# Mutating an antibody Fv against a CinA C-terminal domain

The target is a CinA C-terminal domain-containing protein from Bacteria candidate phyla.

Target sequence: MPEEVLRAHGAVSGQCAEAMVRGVCRLGGSACGLAVTGIAGPDGGTPTKPVGTVWVGVAVNSQAAAHHFLFDGDRAAVKWQSAQAALDLLRRALLASR

Starting Fv, with heavy and light chains each numbered sequentially: VH: QVQLQQSRAELARPGASVKMSCKASGYESTFGQNQWVKQRPGQALEWIGYIRAGFGSKKNNQKFKDKATLTADKSSSTAYMQLSSLTSDDSAVYYCARKEGNSYYWGQGTTLTVSS VL: DIVLTQSPAILSVTPGDSVSLSCRASQSIDDILHWYQQRSHESPRLLITYASKLESGIPSRFSGNGSGTDFTLNINSVETEDFGMYFCQQVYGLPLTFGGGTKLEIK

Here is the predicted structure of the unmutated complex.
Amino acid sequence: MPEEVLRAHGAVSGQCAEAMVRGVCRLGGSACGLAVTGIAGPDGGTPTKPVGTVWVGVAVNSQAAAHHFLFDGDRAAVKWQSAQAALDLLRRALLASR
Amino acid sequence: QVQLQQSRAELARPGASVKMSCKASGYESTFGQNQWVKQRPGQALEWIGYIRAGFGSKKNNQKFKDKATLTADKSSSTAYMQLSSLTSDDSAVYYCARKEGNSYYWGQGTTLTVSS
Amino acid sequence: DIVLTQSPAILSVTPGDSVSLSCRASQSIDDILHWYQQRSHESPRLLITYASKLESGIPSRFSGNGSGTDFTLNINSVETEDFGMYFCQQVYGLPLTFGGGTKLEIK
């Protein structure tokens, strides 16, 4: 499935982020997980996916979702924003699962 | 659930400035965005820009770079937009919207009328 | 800028008809397109995210499909409350842009 997703949607996609987070949960045997895929720059942008494009996959108890962001700043800023968003999204998903 | 309350309708003269507010109540994340959108009567929506106060970042549509200034007061959960050098083309309804992950919440709009 | 072209501009129908509204992007935007309804004198109401994901509280008669450049909003069996404006929005790239809209009106 991940190779089909990569071929159809690319690595920086919601479908990829969902597949990644499901895989992390499966391999780690955990009820929750995070996955982040994106273009932090300065290079790596494509004609159709600008630098700062980030997808965050969040999974709790077999429910996975992907969230899209366009972040500003240099590579370090994009990475920092992505990490903060991912952790906050997971925290909120865990609260909602109660 | 986020509720957005926008400031009251404004009447202004050409050349003046106005500052509108959008107060959020309810859930607010650090990654959330307050966006501003313009709609002239009978016309499509135009994106003005957004501010992401939790990360201290903002982005303007280049079309509005010299027209709209976006700020936020995180402690009061209020986003602001100042429109400067007003002309009749600025007469419109201005919406704020809050993006929280995949969810969007819209304010009721603030009507600005610019007349001589 | 990514231009979204909606067609038709006006769609006149009788309640009970099923309709499709088109949104075409000037470049590929993957599936990162949202659909809104706006009734007269109201704020926009989010219907569909990411081309096909129905928002909570939106009736199942609404659906969306498409990816890349061509997107469709479907309304099966239009009800009287459905008349108004419909906009698509892309959130793929900056500046964020909206389509020009389709007015759904009673015949």

Every structure and binding outcome described here was computed, not measured.

## 1. Heavy Arg52 and Lys99

Mutating heavy arginine 52 to threonine and heavy lysine 99 to serine left predicted binding essentially unchanged. Arg52, in CDR-H2, had hydrogen-bonded to the backbone of target Leu70 and rested against Phe71; Lys99, in CDR-H3, had bonded to the target His68 backbone. Neither shorter replacement kept a steady contact. New packing by heavy Ser29, Phe31 and Phe55 may have compensated. The starting design remained the current lead.

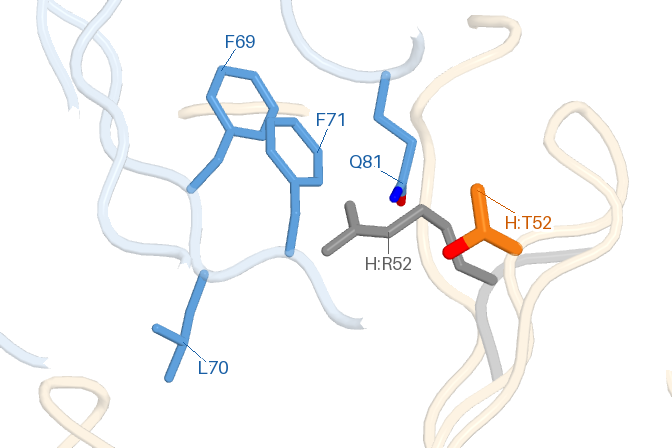
Heavy arginine 52 to threonine beside target Phe69, Leu70, Phe71 and Gln81, with the old side chain gray, the new one orange and target residues blue. These views use one predicted model apiece and draw its polar contacts as dashes; the text goes by what most predictions agree on, which may be fewer bonds.

## 2. Heavy Glu28

Heavy glutamate 28 to tryptophan, in CDR-H1, made no appreciable difference to predicted affinity. Neither residue held a steady contact with the target, so the large ring apparently had nothing to bury itself against. The mutation was not kept.

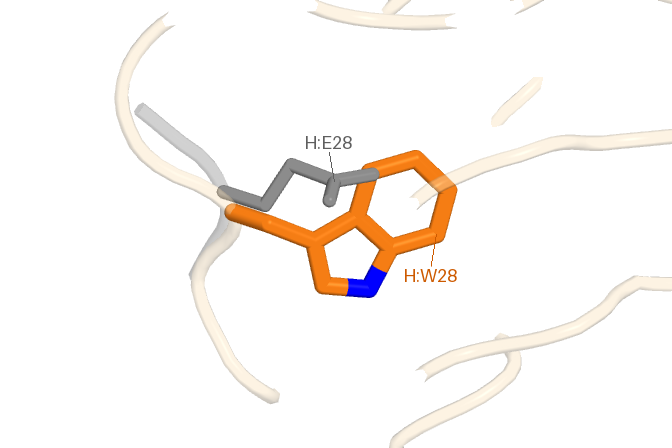
Heavy glutamate 28 to tryptophan, with no target residue near enough to draw.

## 3. Heavy Tyr27 and Tyr50

Heavy tyrosine 27 to serine, together with heavy tyrosine 50 to phenylalanine, was predicted to diminish binding. Tyr27 had leaned on target Arg92, while Tyr50, in CDR-H2, had only grazed target Leu70 and Asp72. The variant could not be placed reliably on the target, and the cost could not be divided between the lost ring and the lost hydroxyl.

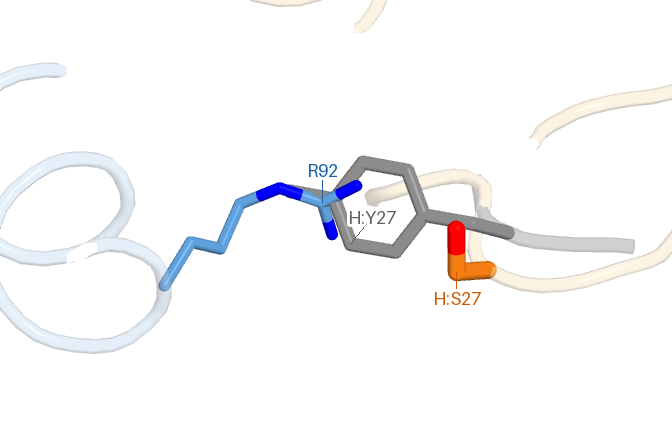
Heavy tyrosine 27 to serine, with target Arg92.

## 4. Heavy Phe31

Predicted affinity decreased when heavy phenylalanine 31 was mutated to aspartate. This CDR-H1 ring had nestled between target Phe69, on a strand, and Ala85, Asp88 and Leu89, on a helix. The variant's pose was uncertain, but a carboxylate would probably suit this largely hydrophobic patch poorly, especially beside the negative Asp88.

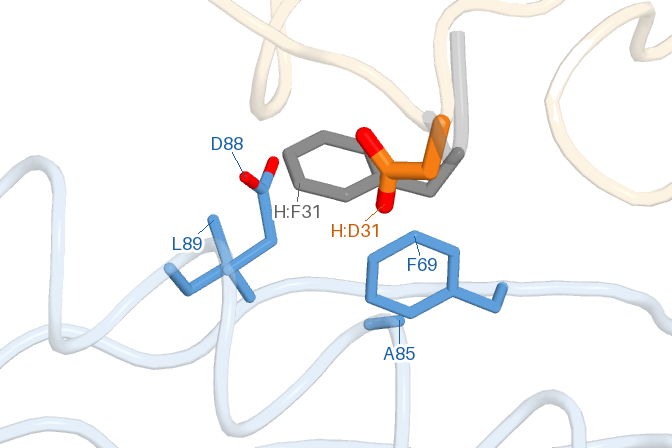
Heavy phenylalanine 31 to aspartate, with target Phe69, Ala85, Asp88 and Leu89.

## 5. Heavy Phe55 and light Val91

Combining heavy phenylalanine 55 to histidine with light valine 91 to tryptophan gave a far poorer predicted binder. Phe55, in CDR-H2, had lain against target Phe71, Trp80, Gln81 and Gln84; Val91, in CDR-L3, had just brushed target His68 and Leu70. No dependable pose emerged. Histidine may have been too polar for the first site, or tryptophan too bulky for the second.

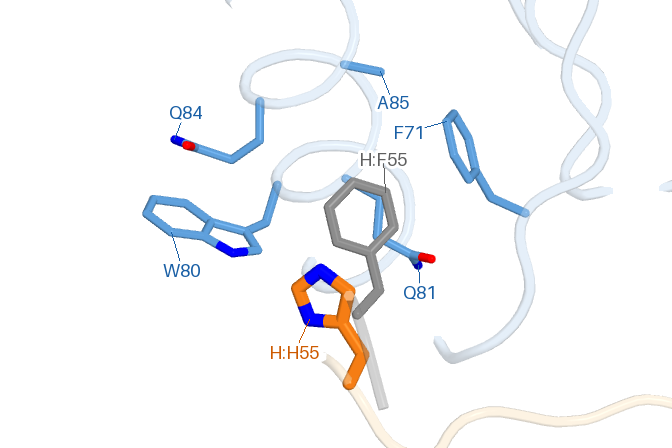
Heavy phenylalanine 55 to histidine, with target Phe71, Trp80, Gln81, Gln84 and Ala85.

## 6. Heavy Tyr50 and Phe55

With heavy tyrosine 50 to glycine and heavy phenylalanine 55 to valine, predicted binding was reduced. The pose was again uncertain. Valine is hydrophobic but probably too short to span target Phe71 and Trp80 as the ring had, although removing the Tyr50 side chain could also have been responsible.

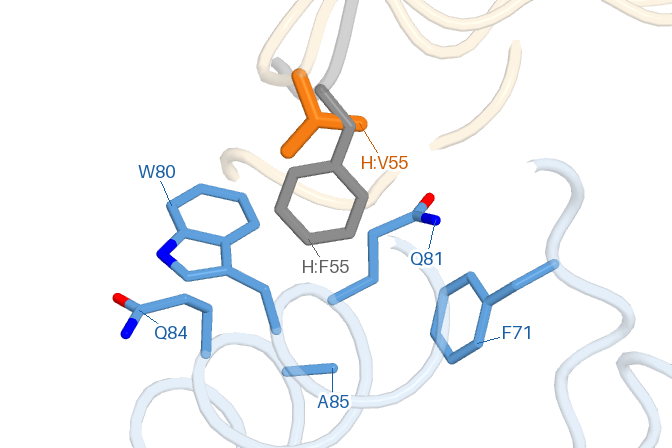
Heavy phenylalanine 55 to valine, with target Phe71, Trp80, Gln81, Gln84 and Ala85.

## 7. Light Val91

Light valine 91 to histidine was predicted to boost binding greatly, and this variant became the current lead. Like valine, histidine made only glancing contact with target His68 and Leu70. Elsewhere, light Gln27 gained a hydrogen bond to the target Pro47 backbone, but that bond had also appeared in variant 2 without benefit. The contacts did not explain so large a gain.

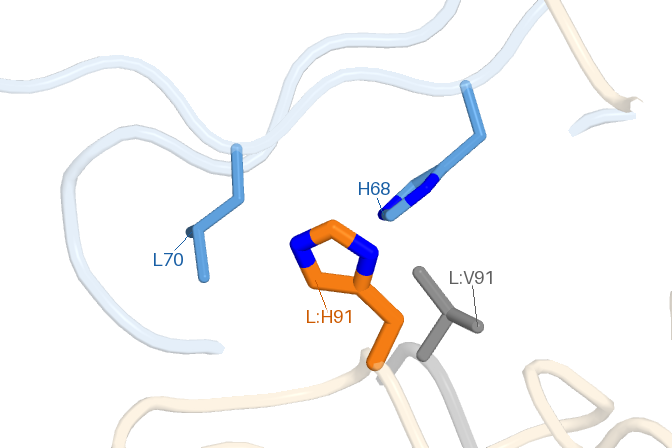
Light valine 91 to histidine, with target His68 and Leu70.

## 8. Light Leu94

After light leucine 94 to proline, in CDR-L3, predicted binding was about the same. Both residues sat against target Leu70, suggesting that either nonpolar side chain could cover it. Heavy Lys59 gained a salt bridge to target Asp72, while light Gln27 lost its hydrogen bond. The current lead kept its leucine.

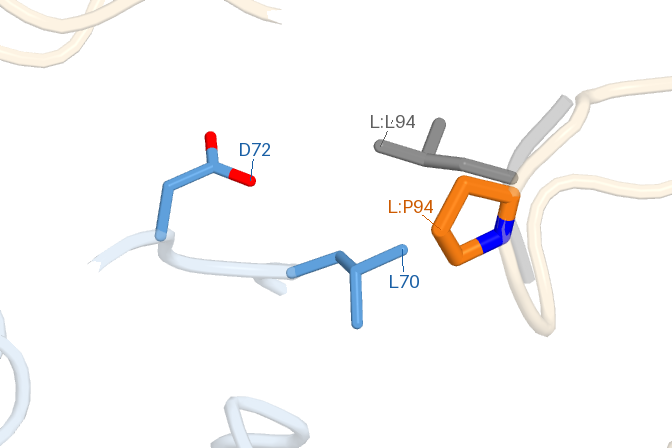
Light leucine 94 to proline, with target Leu70 and Asp72.

## 9. Heavy Gly101 and light Tyr92

Heavy glycine 101 to serine, paired with light tyrosine 92 to valine, improved predicted binding. In CDR-H3, where glycine had scarcely reached the target, serine hydrogen-bonded to target His67. In CDR-L3, valine retained only packing against target Thr48, giving up the tyrosine's backbone hydrogen bonds and wider coverage of the loop from Thr48 to Pro50. Heavy Tyr50 and Ser57 also settled against target Asp72. Neither mutation was tested alone, and both entered the current lead.

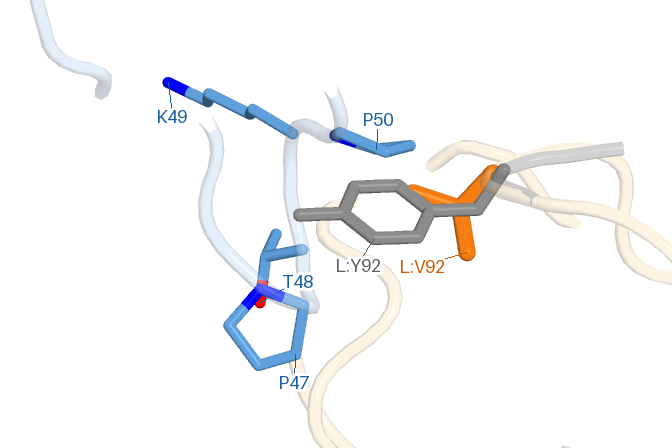
Light tyrosine 92 to valine, with target Pro47, Thr48, Lys49 and Pro50.

## 10. Heavy Phe31 and light Tyr50

Predicted affinity decreased sharply with heavy phenylalanine 31 to arginine and light tyrosine 50 to tryptophan. Light Tyr50, in CDR-L2, had packed against target Trp55 and His68 and hydrogen-bonded to the latter. No reliable pose was found. As in variant 4, a charge at heavy 31 probably suited the hydrophobic patch badly, though the larger light-chain ring may have contributed.

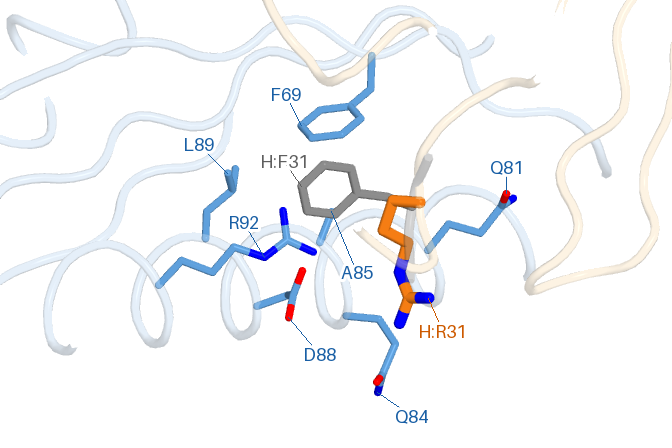
Heavy phenylalanine 31 to arginine, with target Phe69, Gln81, Gln84, Ala85, Asp88, Leu89 and Arg92.

## 11. Light Ile29 and Asp30

Light isoleucine 29 to threonine and light aspartate 30 to asparagine, both in CDR-L1, produced a poorer predicted binder. Asp30 had formed a salt bridge with target Lys49, which neutral asparagine merely skimmed. Threonine lost the isoleucine's faint contact with target Thr48. Removing the charge was a plausible cause, but changing Ile29 could also have unsettled the loop.

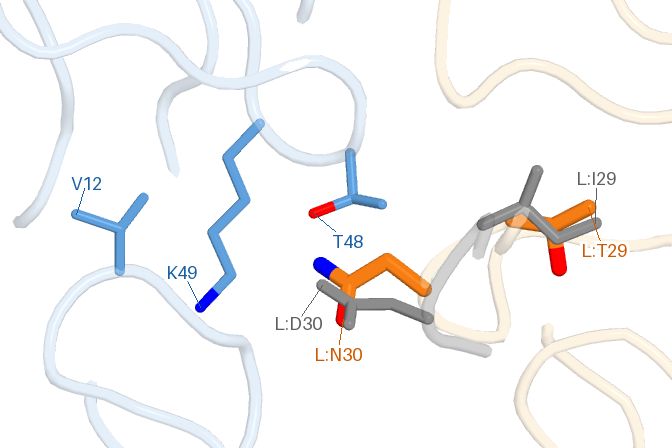
Light aspartate 30 to asparagine and isoleucine 29 to threonine, with target Val12, Thr48 and Lys49.

## 12. Heavy Lys99 and light Asp30

Heavy lysine 99 to tyrosine plus light aspartate 30 to arginine was predicted to diminish binding severely. Tyrosine preserved the hydrogen bond to the target His68 backbone. Arginine bonded to the target Thr48 backbone but replaced the salt bridge with a positive charge beside target Lys49. Repulsion there was a likely contributor, and heavy Tyr50 and Ser57 also lost contacts with target Asp72.

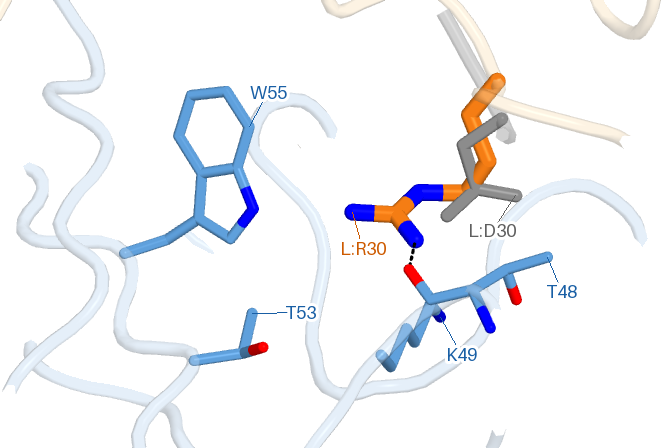
Light aspartate 30 to arginine, with target Thr48, Lys49, Thr53 and Trp55.

## 13. Heavy Asn102

Mutating heavy asparagine 102 to leucine reduced predicted binding. This CDR-H3 asparagine had hydrogen-bonded to the backbone of target Ala66 and His68, whereas leucine, similar in size but nonpolar, only packed against His67. The exposed backbone of this strand apparently favored a polar partner.

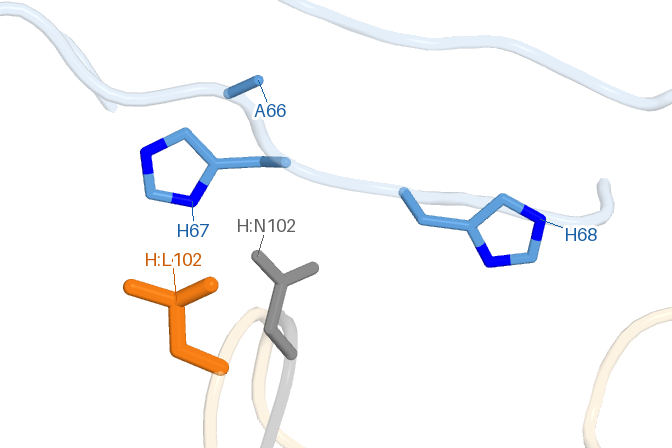
Heavy asparagine 102 to leucine, with target Ala66, His67 and His68.

## 14. Heavy Tyr27 and light Gly93

Predicted affinity held roughly steady with heavy tyrosine 27 to tryptophan and light glycine 93 to isoleucine. Tryptophan lost the tyrosine's hydrogen bond to target Asp88 and its packing against Arg92, while isoleucine, in CDR-L3, gained packing against target Pro50. These effects may have cancelled, or both may have been small. Neither mutation was kept.

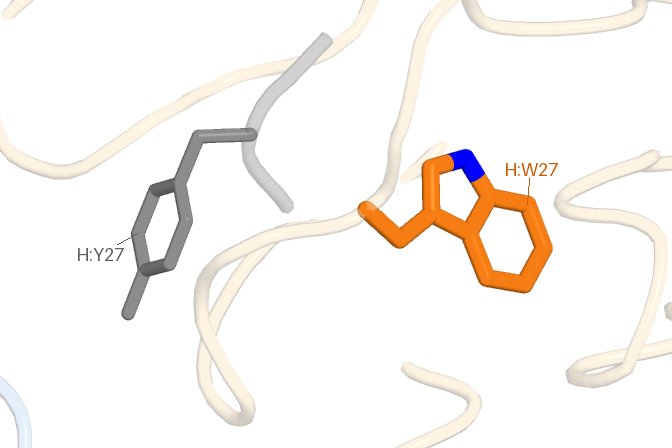
Heavy tyrosine 27 to tryptophan, with the old binder laid onto the new pose and no target residue near enough to draw.

## 15. Heavy Tyr27 and Glu28

Predicted affinity increased with heavy tyrosine 27 to aspartate and heavy glutamate 28 to tyrosine. Asp27 traded the tyrosine's contacts for a salt bridge with target Arg92, and both new residues made backbone hydrogen bonds with that arginine. Heavy Ser29 and Phe31 closed against it too. Moving the negative charge from an idle position to one facing Arg92 plausibly helped, although neither mutation was isolated. This variant became the current lead.

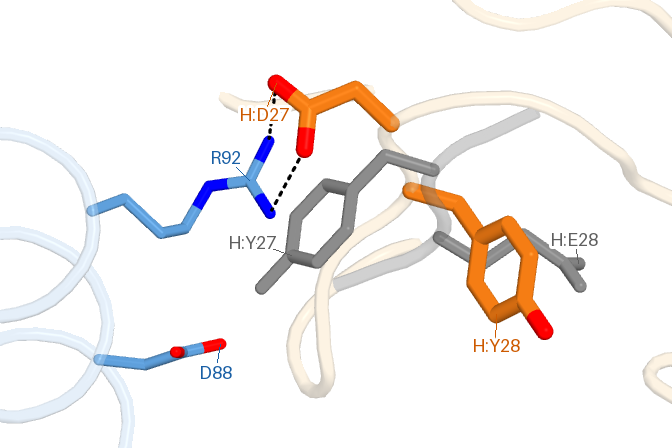
Heavy tyrosine 27 to aspartate and glutamate 28 to tyrosine, with target Asp88 and Arg92.

## 16. Heavy Ser57 and light Asp30

Heavy serine 57 to alanine with light aspartate 30 to tyrosine made a much poorer predicted binder. Position 57, in CDR-H2, stayed in marginal contact with target Gln81. Tyrosine engaged target Thr48 and Lys49 more closely than aspartate had in the current lead, but light Tyr50 lost its hydrogen bond to target His68. Losing the negative charge may have mattered, though the contacts did not explain the size of the drop.

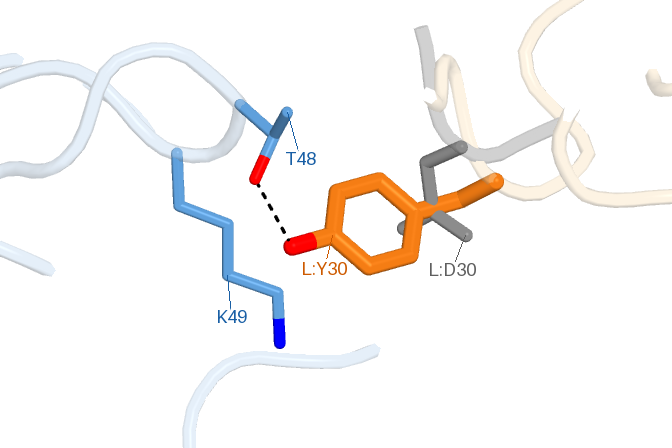
Light aspartate 30 to tyrosine, with target Thr48 and Lys49.

## 17. Heavy Tyr50

Predicted binding was greatly reduced by heavy tyrosine 50 to tryptophan. Where tyrosine had only brushed target Asp72, tryptophan hydrogen-bonded to it and packed against both it and Leu70. However, heavy Thr30 lost its hydrogen bonds to target Asp88, and heavy Phe31 left target Phe69. The larger ring seemed to improve its own contacts by displacing more valuable ones.

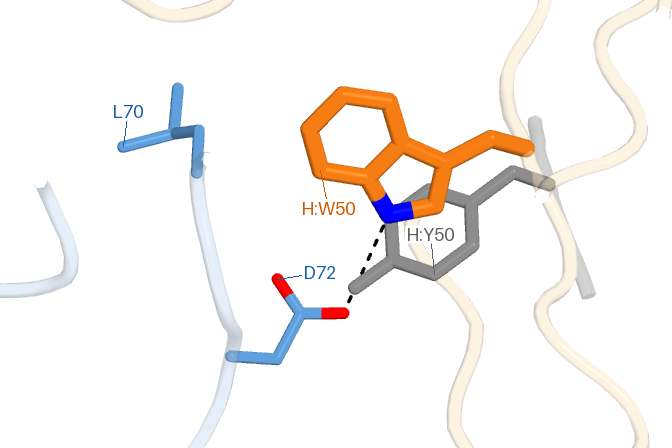
Heavy tyrosine 50 to tryptophan, with target Leu70 and Asp72.

## 18. Light Asp30 and Tyr50

Light aspartate 30 to glutamate and light tyrosine 50 to phenylalanine left predicted binding about unchanged. The longer glutamate formed a salt bridge with target Lys49. Phenylalanine still packed against target Trp55 and His68 but lost the hydrogen bond. Keeping the charge and the ring was apparently sufficient, and the current lead stood.

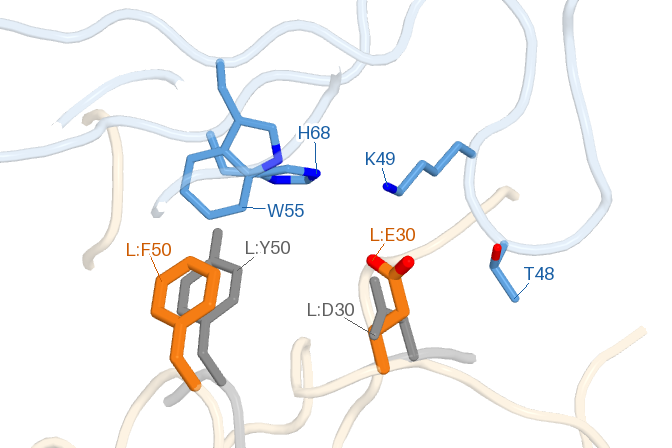
Light tyrosine 50 to phenylalanine and aspartate 30 to glutamate, with target Thr48, Lys49, Trp55 and His68.

## The final design

Variant 15 was the best overall, a far better predicted binder than the start, with a confidently modelled interface. It carried heavy Asp27, Tyr28 and Ser101 and light His91 and Val92.

Final sequence: VH: QVQLQQSRAELARPGASVKMSCKASGDYSTFGQNQWVKQRPGQALEWIGYIRAGFGSKKNNQKFKDKATLTADKSSSTAYMQLSSLTSDDSAVYYCARKESNSYYWGQGTTLTVSS VL: DIVLTQSPAILSVTPGDSVSLSCRASQSIDDILHWYQQRSHESPRLLITYASKLESGIPSRFSGNGSGTDFTLNINSVETEDFGMYFCQQHVGLPLTFGGGTKLEIK

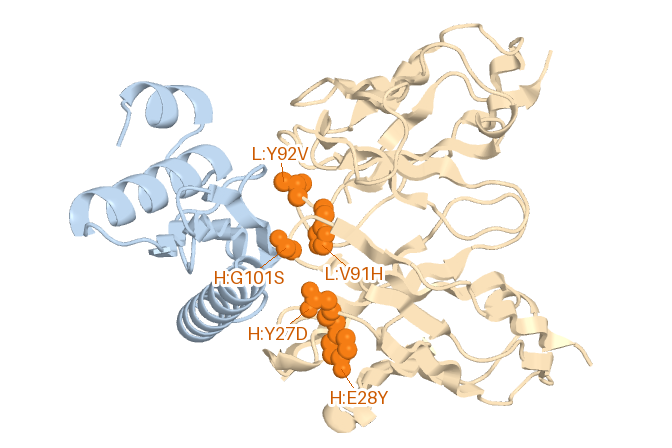
The final complex, with the target pale blue, the binder pale orange and side chains that differ from the start as orange spheres.

## What this target wants

The predictions favored phenylalanine at heavy 31, against target Phe69, Ala85 and Leu89, and at heavy 55, against target Phe71 and Trp80, though position 55 was only tested in pairs. At light 50, tyrosine or phenylalanine suited target Trp55 and His68.

Around these rings, they favored complementary polar groups: heavy Asp27, introduced with Tyr28, at target Arg92; heavy Thr30 at target Asp88; heavy Ser101, introduced with light Val92, at target His67; and heavy Asn102 along the strand backbone. Every variant lacking an acid at light 30, near target Lys49, fared worse, although each carried a second mutation. Histidine was strongly favored at light 91, for reasons the contacts left unclear.

The predictions argued against a charge at heavy 31, a nonpolar residue at heavy 102 and replacing heavy Tyr50, particularly with tryptophan. Extra contacts from a bulkier side chain were no guarantee of better predicted binding.